Our target is a phosphatase from Lapidilactobacillus.

Here is its sequence: MIKNVVFDIDGTLIDTEKAYMNALLKVLNEQRGLSFTYDQVVAIYGITGVDGLKQLGFKDDEIPSLVQDWYAAFPEFESLVGIFPGIINTLKTLPQYQVELGIVTSKTRDEFDAAFEPIGLLPYFKNVITSSDTTKHKPDPEPLLKMVEISKIPAEETLYIGDTRFDLETAKSAGAKFGLASWGAHDHGQFQEMDYFLSRPAEIIDLVR

And here is the starting minibinder: MSPRMQRFIDDNAALKERVKVAASLAAKKAAFADLMKLFEDGLRDPGFSKEEKDEIYDLLNRAFSGGFSQLMGFLARQ

Backbone model:
């Protein structure tokens, strides 16, 4: 029986695709004079930005300046970041079923405070594990094992909700259940052997009833 | 490990710390620019072997393995 529902942030609670990809298009098209489309760049959403730029055809020694320019462009598009439809209602409803809500994120504590606090969702979550709280990071199980330790809810009663293969590997290695947040994942075919395929956030409620 | 690669690793660690502890947006932006320049120069340096350049690429890639937003949080907070 699931007693702790634990979430990743980007691609799970928070929709970052349009902000990240439009910032990239500005760099590539407006600043560098290239001709990429949204469909071409969105193909790299969900992998690291460095590997993504390489996949788009940039040489290794071109990537650092592109990363810098991409970061510099992002503030213009920050208003496109939003909460996925259905998340707020799901977070309000889940506590009625005697479950805890948690976060396990690859953000450092400082990054988490800066990026997540203004979103306004923090009061729903009892425990937050950041990369600052562990020595090893996703896909290593340590972040979820730390959540087990502080929550005192065992891994087999923990459901981890994420949108990346790193999230899946972390959950499986920790002995926790994994739910794919398909609303934020771009390539669903890479997520074989997940416990739950979730088409929308409200489906999480069905798992804890 | 070559002395050149050891110096790169030490410089990378020092610049990452400068980004982390920078007290103003201007200081964070400058430290981040220096960090990206370190990687660009390393990847272009004919004094590094192919294997060392692969390791430099991997170090850059791992800095963003937890999500692109990790560094954007520092830059956007100001």
């Amino acid at each position: 029986m699931i007693k702790n529902v634990v979430f990743d942030i980007d691609g799970t609670l928070i929709d970052t695709e349009k902000a990240y990809m439009n910032a990239l298009l500005k760099v590539l098209n407006e600043q560098r004079g290239l001709s990429f489309t949204y469909d071409q760049v969105v193909a790299i959403y969900g992998i690291t930005g460095v590997d993504g730029l390489k996949q788009l055809g940039f040489k290794d020694d071109e990537i650092p300046s592109l990363v810098q320019d991409w970061y510099a462009a992002f503030p213009e598009f920050e208003s496109l970041v939003g909460i996925f439809p259905g998340i707020i209602n799901t977070l309000k409803t889940l506590p009625q079923y005697q479950v805890e809500l948690g976060i396990v994120t690859s953000k450092t504590r400082d990054e988490f405070d800066a990026a997540f606090e203004p979103i306004g969702l923090l009061p729903y979550f009892k425990n937050v594990i950041t990369s600052s709280d562990t020595t090893k990071h996703k896909p290593d199980p340590e972040p979820l094992l730390k959540m087990v330790e502080i929550s005192k809810i065992p891994a087999e009663e923990t459901l981890y909700i994420g949108d990346t293969r790193f999230d899946l590997e972390t959950a499986k290695s920790a002995g926790a259940k994994f739910g794919l947040a398909s609303w934020g994942a771009h390539d669903h075919g890479q997520f074989q052997e997940m416990d739950y395929f979730l088409s929308r956030p409200a489906e999480i409620i069905d798992l804890v009833r | 490990m070559s002395p050149r690669m050891q110096r790169f690793i030490d410089d990378n660690a020092a610049l990452k710390e400068r980004v982390k502890v920078a007290a103003s947006l201007a200081a964070k932006k400058a430290a981040f620019a220096d960090l990206m320049k370190l990687f660009e120069d390393g990847l272009r340096d004919p004094g590094f072997s192919k294997e060392e350049k692969d390791e430099i690429y991997d170090l850059l890639n791992r800095a963003f393995s937890g999500g692109f937003s990790q560094l954007m949080g520092f830059l956007a907070r100001q």

All structures and binding outcomes here are computed predictions, not measurements.

We begin with the swap p.Met72Phe, in the binder's third helix, where the methionine rests against the target's Tyr20, Trp70 and Phe74. Predicted binding after this swap is about the same. Phenylalanine meets the same aromatic partners, so one hydrophobic side chain seems to stand in for another. We keep methionine.

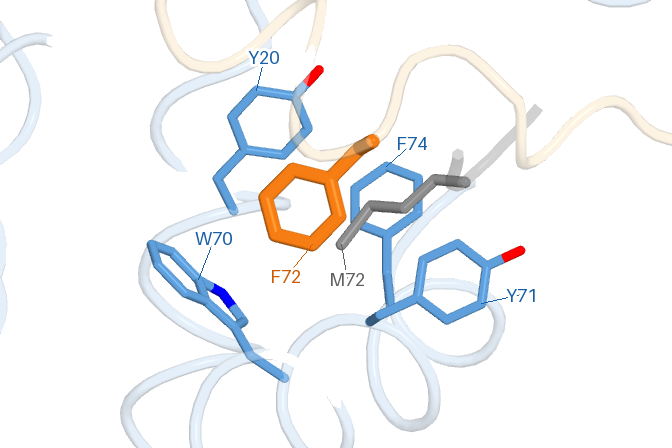
Here is p.Met72Phe, with the old side chain gray, the new one orange, and target Tyr20, Trp70, Tyr71 and Phe74 blue. Each close-up shows one of several predicted models, with close polar atoms joined by dashes; the discussion ignores those that don't recur across predictions.

Next, p.Met72Trp puts a bigger ring in place of that methionine, beside the same aromatic cluster. Adding it should make binding little different. Tryptophan leaves those partners for target Tyr71, which may make up for them. Methionine stays.

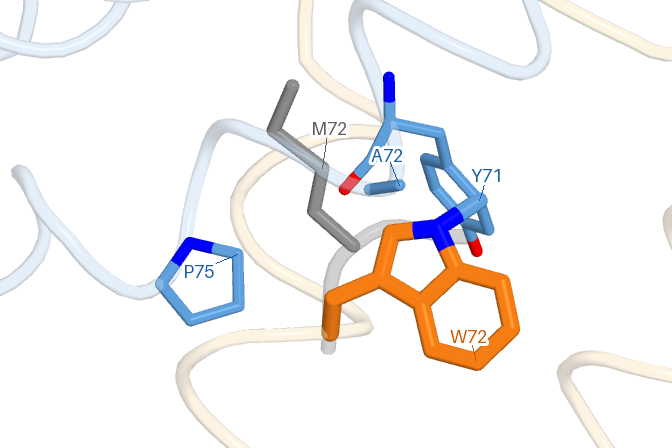
We see p.Met72Trp near target Tyr71, Ala72 and Pro75, with the old binder overlaid on the new pose.

Now we look at p.Met72Leu, which offers that cluster a branched side chain. The predicted call is that it does essentially nothing to binding. Leucine touches target Tyr20 and Phe74 but misses Trp70, suggesting that exact hydrophobic shape matters little here. We stay with the starting design.

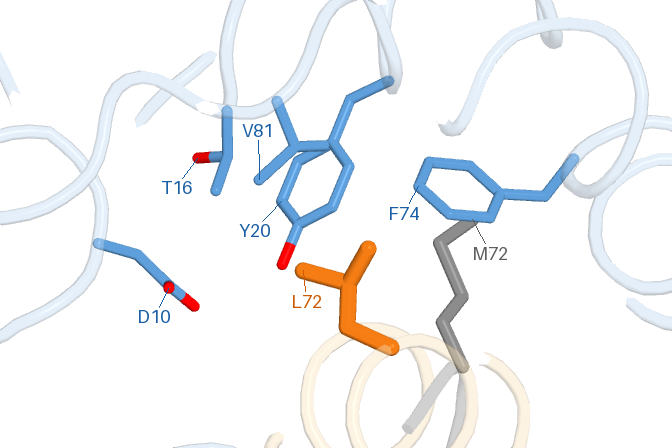
This overlay shows p.Met72Leu near target Tyr20, Phe74 and Val81.

Along the same helix, p.Ser69Ala replaces a serine that hydrogen-bonds to target Asp10 and Lys107. This leaves predicted affinity roughly as is. Both bonds go with the hydroxyl, while the alanine's backbone bonds to target Tyr20, perhaps compensating. We retain serine.

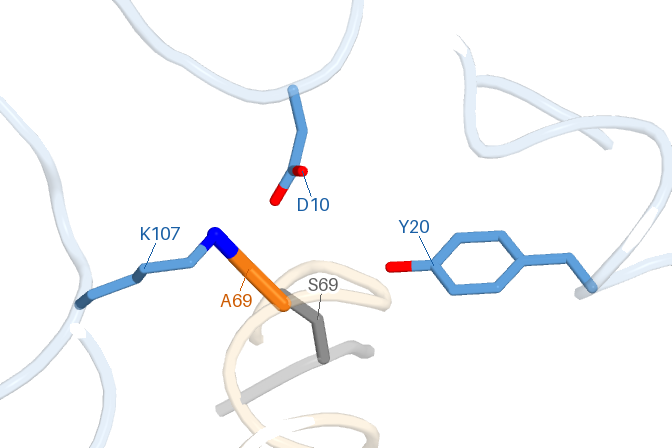
Here p.Ser69Ala appears with target Asp10, Tyr20 and Lys107.

Near the binder's C terminus, p.Arg77Tyr changes an arginine lying against target Ala114. The modelled variant binds much like the best design so far. Tyrosine also lies against Ala114, so that contact apparently needs no positive charge. The swap is not carried forward.

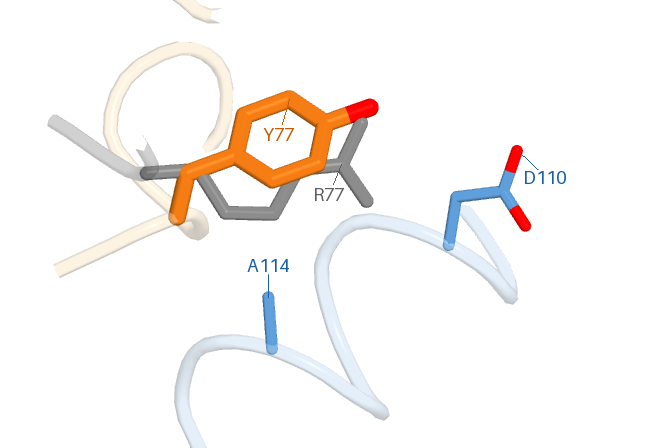
We see p.Arg77Tyr beside target Asp110 and Ala114.

Over in the binder's second helix, p.Ala33Asn replaces an alanine that only grazes target Gln68. What it does, basically, is leave predicted binding about where it was. Asparagine makes fuller contact with Gln68 and hydrogen-bonds to it, but that bond may only repay the cost of taking two amides away from water. Alanine stays.

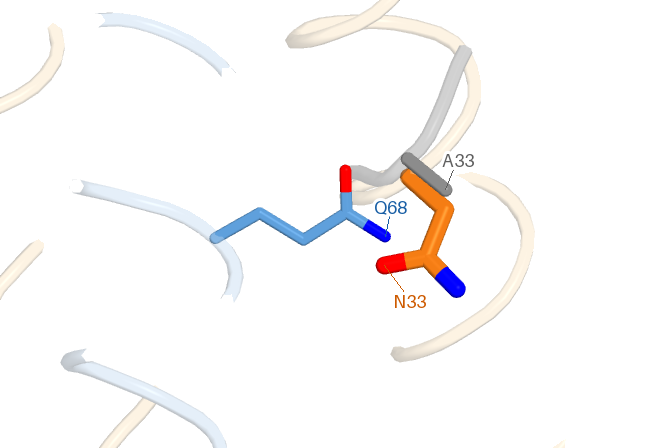
This is p.Ala33Asn with target Gln68.

Farther along that helix, p.Arg44Met removes an arginine that touches target Asp61 and forms a salt bridge with it. Computed binding after this step is about the same. Methionine keeps the contact without the charge pairing. The binder shifts, gaining contacts with target Ile63 and Gly49 and losing others with Trp70 and Ala114, and these changes may cancel out. We keep arginine.

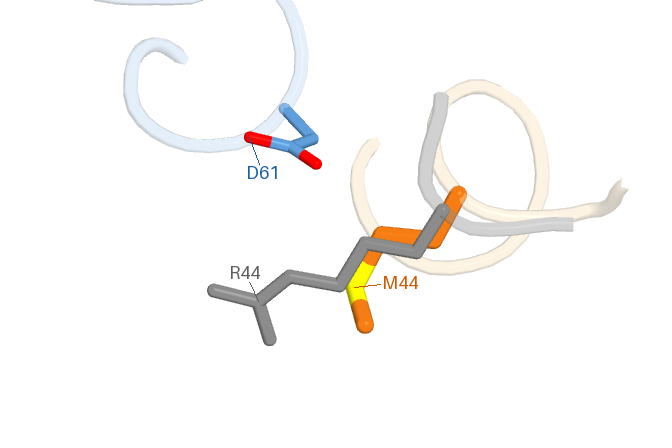
Here p.Arg44Met is drawn with target Asp61.

Back in the third helix comes p.Gln70His. The glutamine hydrogen-bonds to the backbone of target Ser106 and sits against Ser106, Lys107 and Glu111. Adding this swap should make binding much tighter. Histidine takes different partners, hydrogen-bonding to target Asp110 and touching Ala114. The binder also repositions, bringing its Leu25 onto target Pro75 and its Lys29 onto target Ala72. An imidazole ring suits a carboxylate neighbor, though the gain may owe as much to the new pose. This becomes the best design so far.

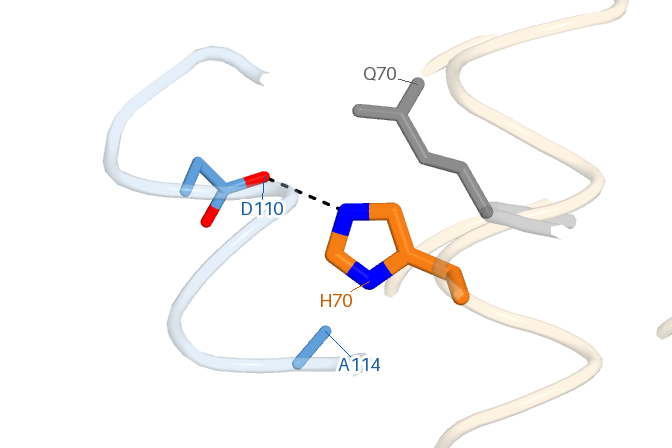
This overlay shows p.Gln70His with target Asp110 and Ala114.

With His70 in the binder, we look at p.Lys29Asn in the second helix, where lysine touches target Ala72 and hydrogen-bonds to its backbone. The prediction is that it greatly reduces binding. Asparagine bonds to target Tyr71 instead. Binder Leu25 loses target Pro75, and binder His70 loses its bond to target Asp110. The short polar side chain plausibly unsettles the wider interface, so lysine stays.

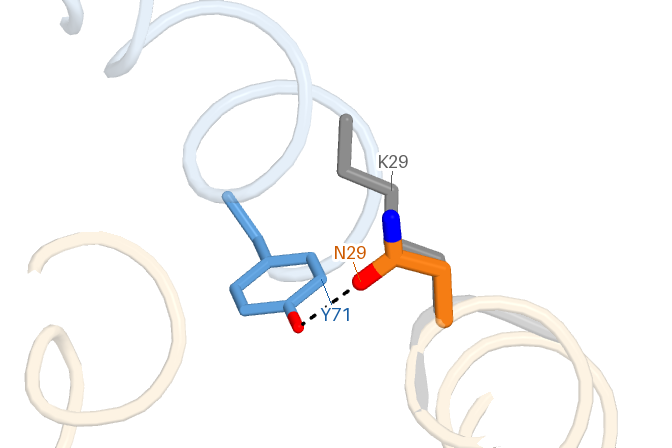
We see p.Lys29Asn by target Tyr71, with the old binder overlaid on the new pose.

The next step is p.Met72Arg. In the current pose, this third-helix methionine nestles against target Phe74 and Val81. The swap sharply weakens predicted affinity. Arginine reaches the same residues, but the binder moves: its Lys20 loses a salt bridge to target Asp110, its Leu25 leaves target Pro75, and its Lys29 loses the bond to target Ala72. Since the hydrophobic replacements are tolerated in the starting design, the likely trouble is a charge in greasy surroundings. We keep methionine.

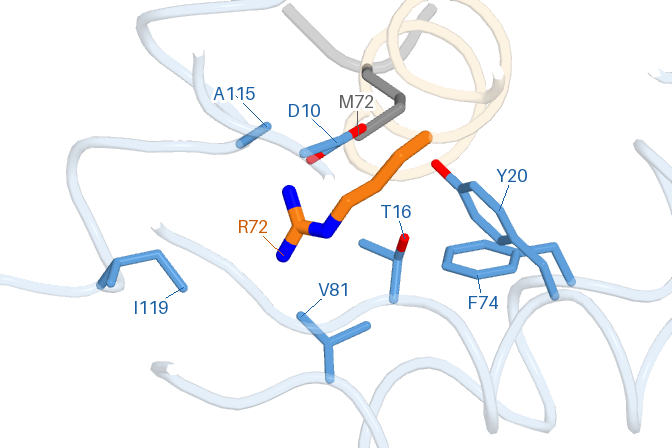
This overlay places p.Met72Arg among target residues including Tyr20, Phe74, Val81 and Ile119.

Also in the third helix, p.Gly66Phe replaces a glycine that just brushes target Glu111. This version is expected to bind more tightly. The backbone of the new residue hydrogen-bonds to Glu111, as does neighboring binder Ser65. Binder Phe64 gains target Tyr20, and binder Arg77 bonds to the backbone of target Ala114, although binder Met72 loses target Val81. The new ring has no evident target partner, so replacing flexible glycine may help by steadying the helix. We carry Phe66 forward with His70.

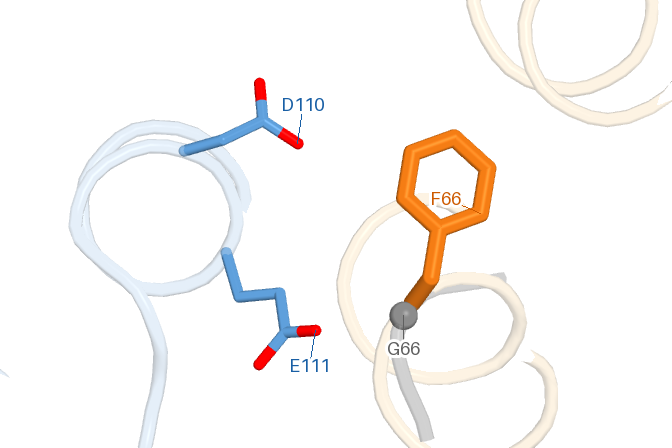
Here is p.Gly66Phe near target Asp110 and Glu111.

On that design, p.Lys29Gln revisits the lysine bonded to the backbone of target Ala72. Basically, it leaves modelled binding much as it was. Glutamine gives up Ala72 and leans on target Tyr71, so the lysine's bond looks dispensable. Its extra length may explain why it fares better than asparagine, though the two swaps are made on different designs. Lysine remains.

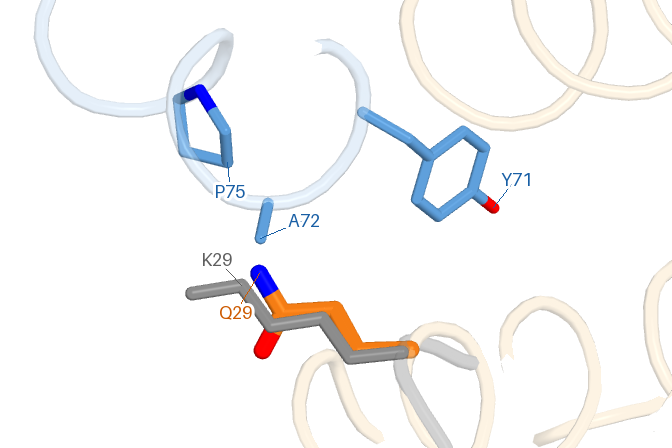
We see p.Lys29Gln with target Tyr71, Ala72 and Pro75.

Then p.Gly73Pro changes a third-helix glycine that lightly skims target Ala114, Ala115 and Pro118. Predicted binding after this swap is weaker. Proline contacts Ala114, while binder Phe64 loses target Tyr20 and binder Asn61 trades its bond to target Thr48 for one to the backbone of target Val50. Proline lacks the backbone hydrogen that a helix uses for bonding, so distortion is a likely cause. Glycine stays.

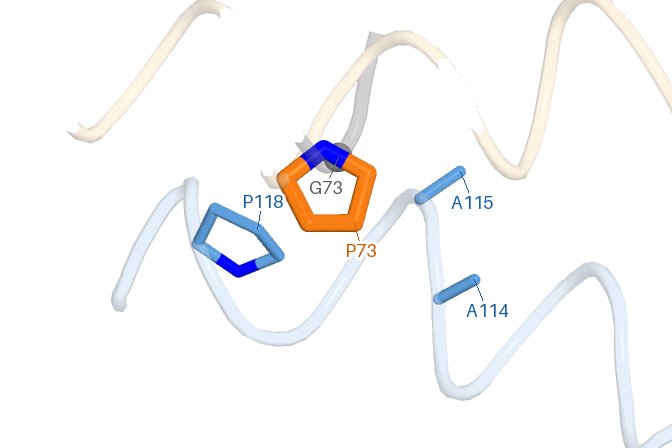
This is p.Gly73Pro beside target Ala114, Ala115 and Pro118.

Nearby, p.Leu71Val shortens a leucine that sits against target Tyr71, Phe74 and Pro75. It should make no real difference to binding. Valine keeps only Tyr71, and binder Leu75 also loses target Phe74. The contacts don't explain why these losses cost so little. We retain leucine.

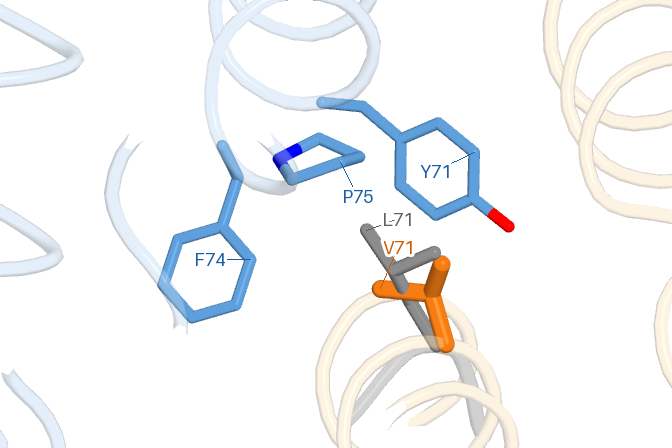
Here p.Leu71Val appears with target Tyr71, Phe74 and Pro75.

Now we look at p.Lys29Tyr, which puts a ring where lysine meets target Ala72. The predicted call is that it does little to binding. Tyrosine lies along target Gln68 and Ala72 without the lysine's hydrogen bond, again suggesting that reach matters more here than charge. We leave lysine in place.

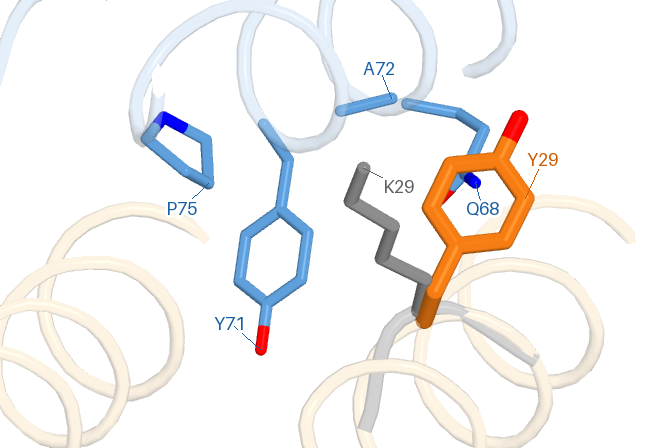
We see p.Lys29Tyr with target Gln68, Tyr71, Ala72 and Pro75.

The best design overall therefore carries p.Gln70His and p.Gly66Phe. It is predicted to bind far better than the start, and its interface is modelled with confidence.

Here is its sequence: MSPRMQRFIDDNAALKERVKVAASLAAKKAAFADLMKLFEDGLRDPGFSKEEKDEIYDLLNRAFSFGFSHLMGFLARQ

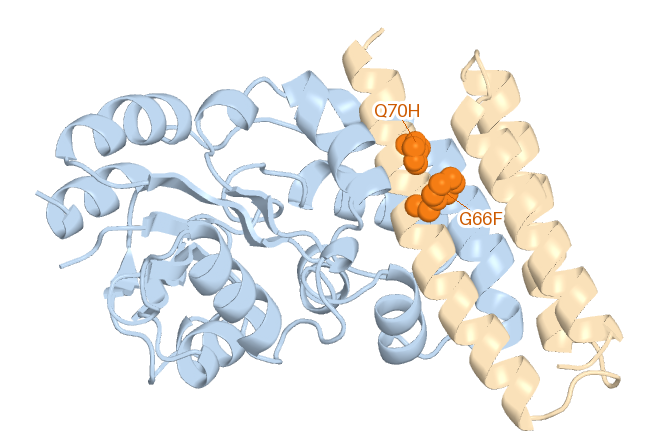
The whole complex shows the target in pale blue and the binder in pale orange, with the side chains from p.Gly66Phe and p.Gln70His as orange spheres.

So what does this target want? The predictions favor a hydrophobic face with polar partners around it. Binder Phe32, Met36, Phe39, Leu43 and Leu60 cover the target helix around Pro64, Val67 and Gln68, while binder Phe64, Phe68, Leu71, Met72 and Leu75 meet the aromatic patch of target Tyr20, Trp70, Tyr71 and Phe74. Binder Tyr57 and Asn61 hydrogen-bond to target Asp51. Most of these positions go unvaried, so their importance is inferred from contacts.

The predicted gains lie beside the target's acidic Asp110 and Glu111. They favor histidine at binder position 70 and phenylalanine over glycine at 66, the latter possibly for its effect on the backbone. Elsewhere on the binder, position 72 accepts several hydrophobic shapes, 71 takes leucine or valine, and 29 suits a longer side chain such as lysine, glutamine or tyrosine. The swaps at 33, 44, 69 and 77 make little difference. What the predictions advise against is arginine at 72, asparagine at 29, and proline within the helix at 73.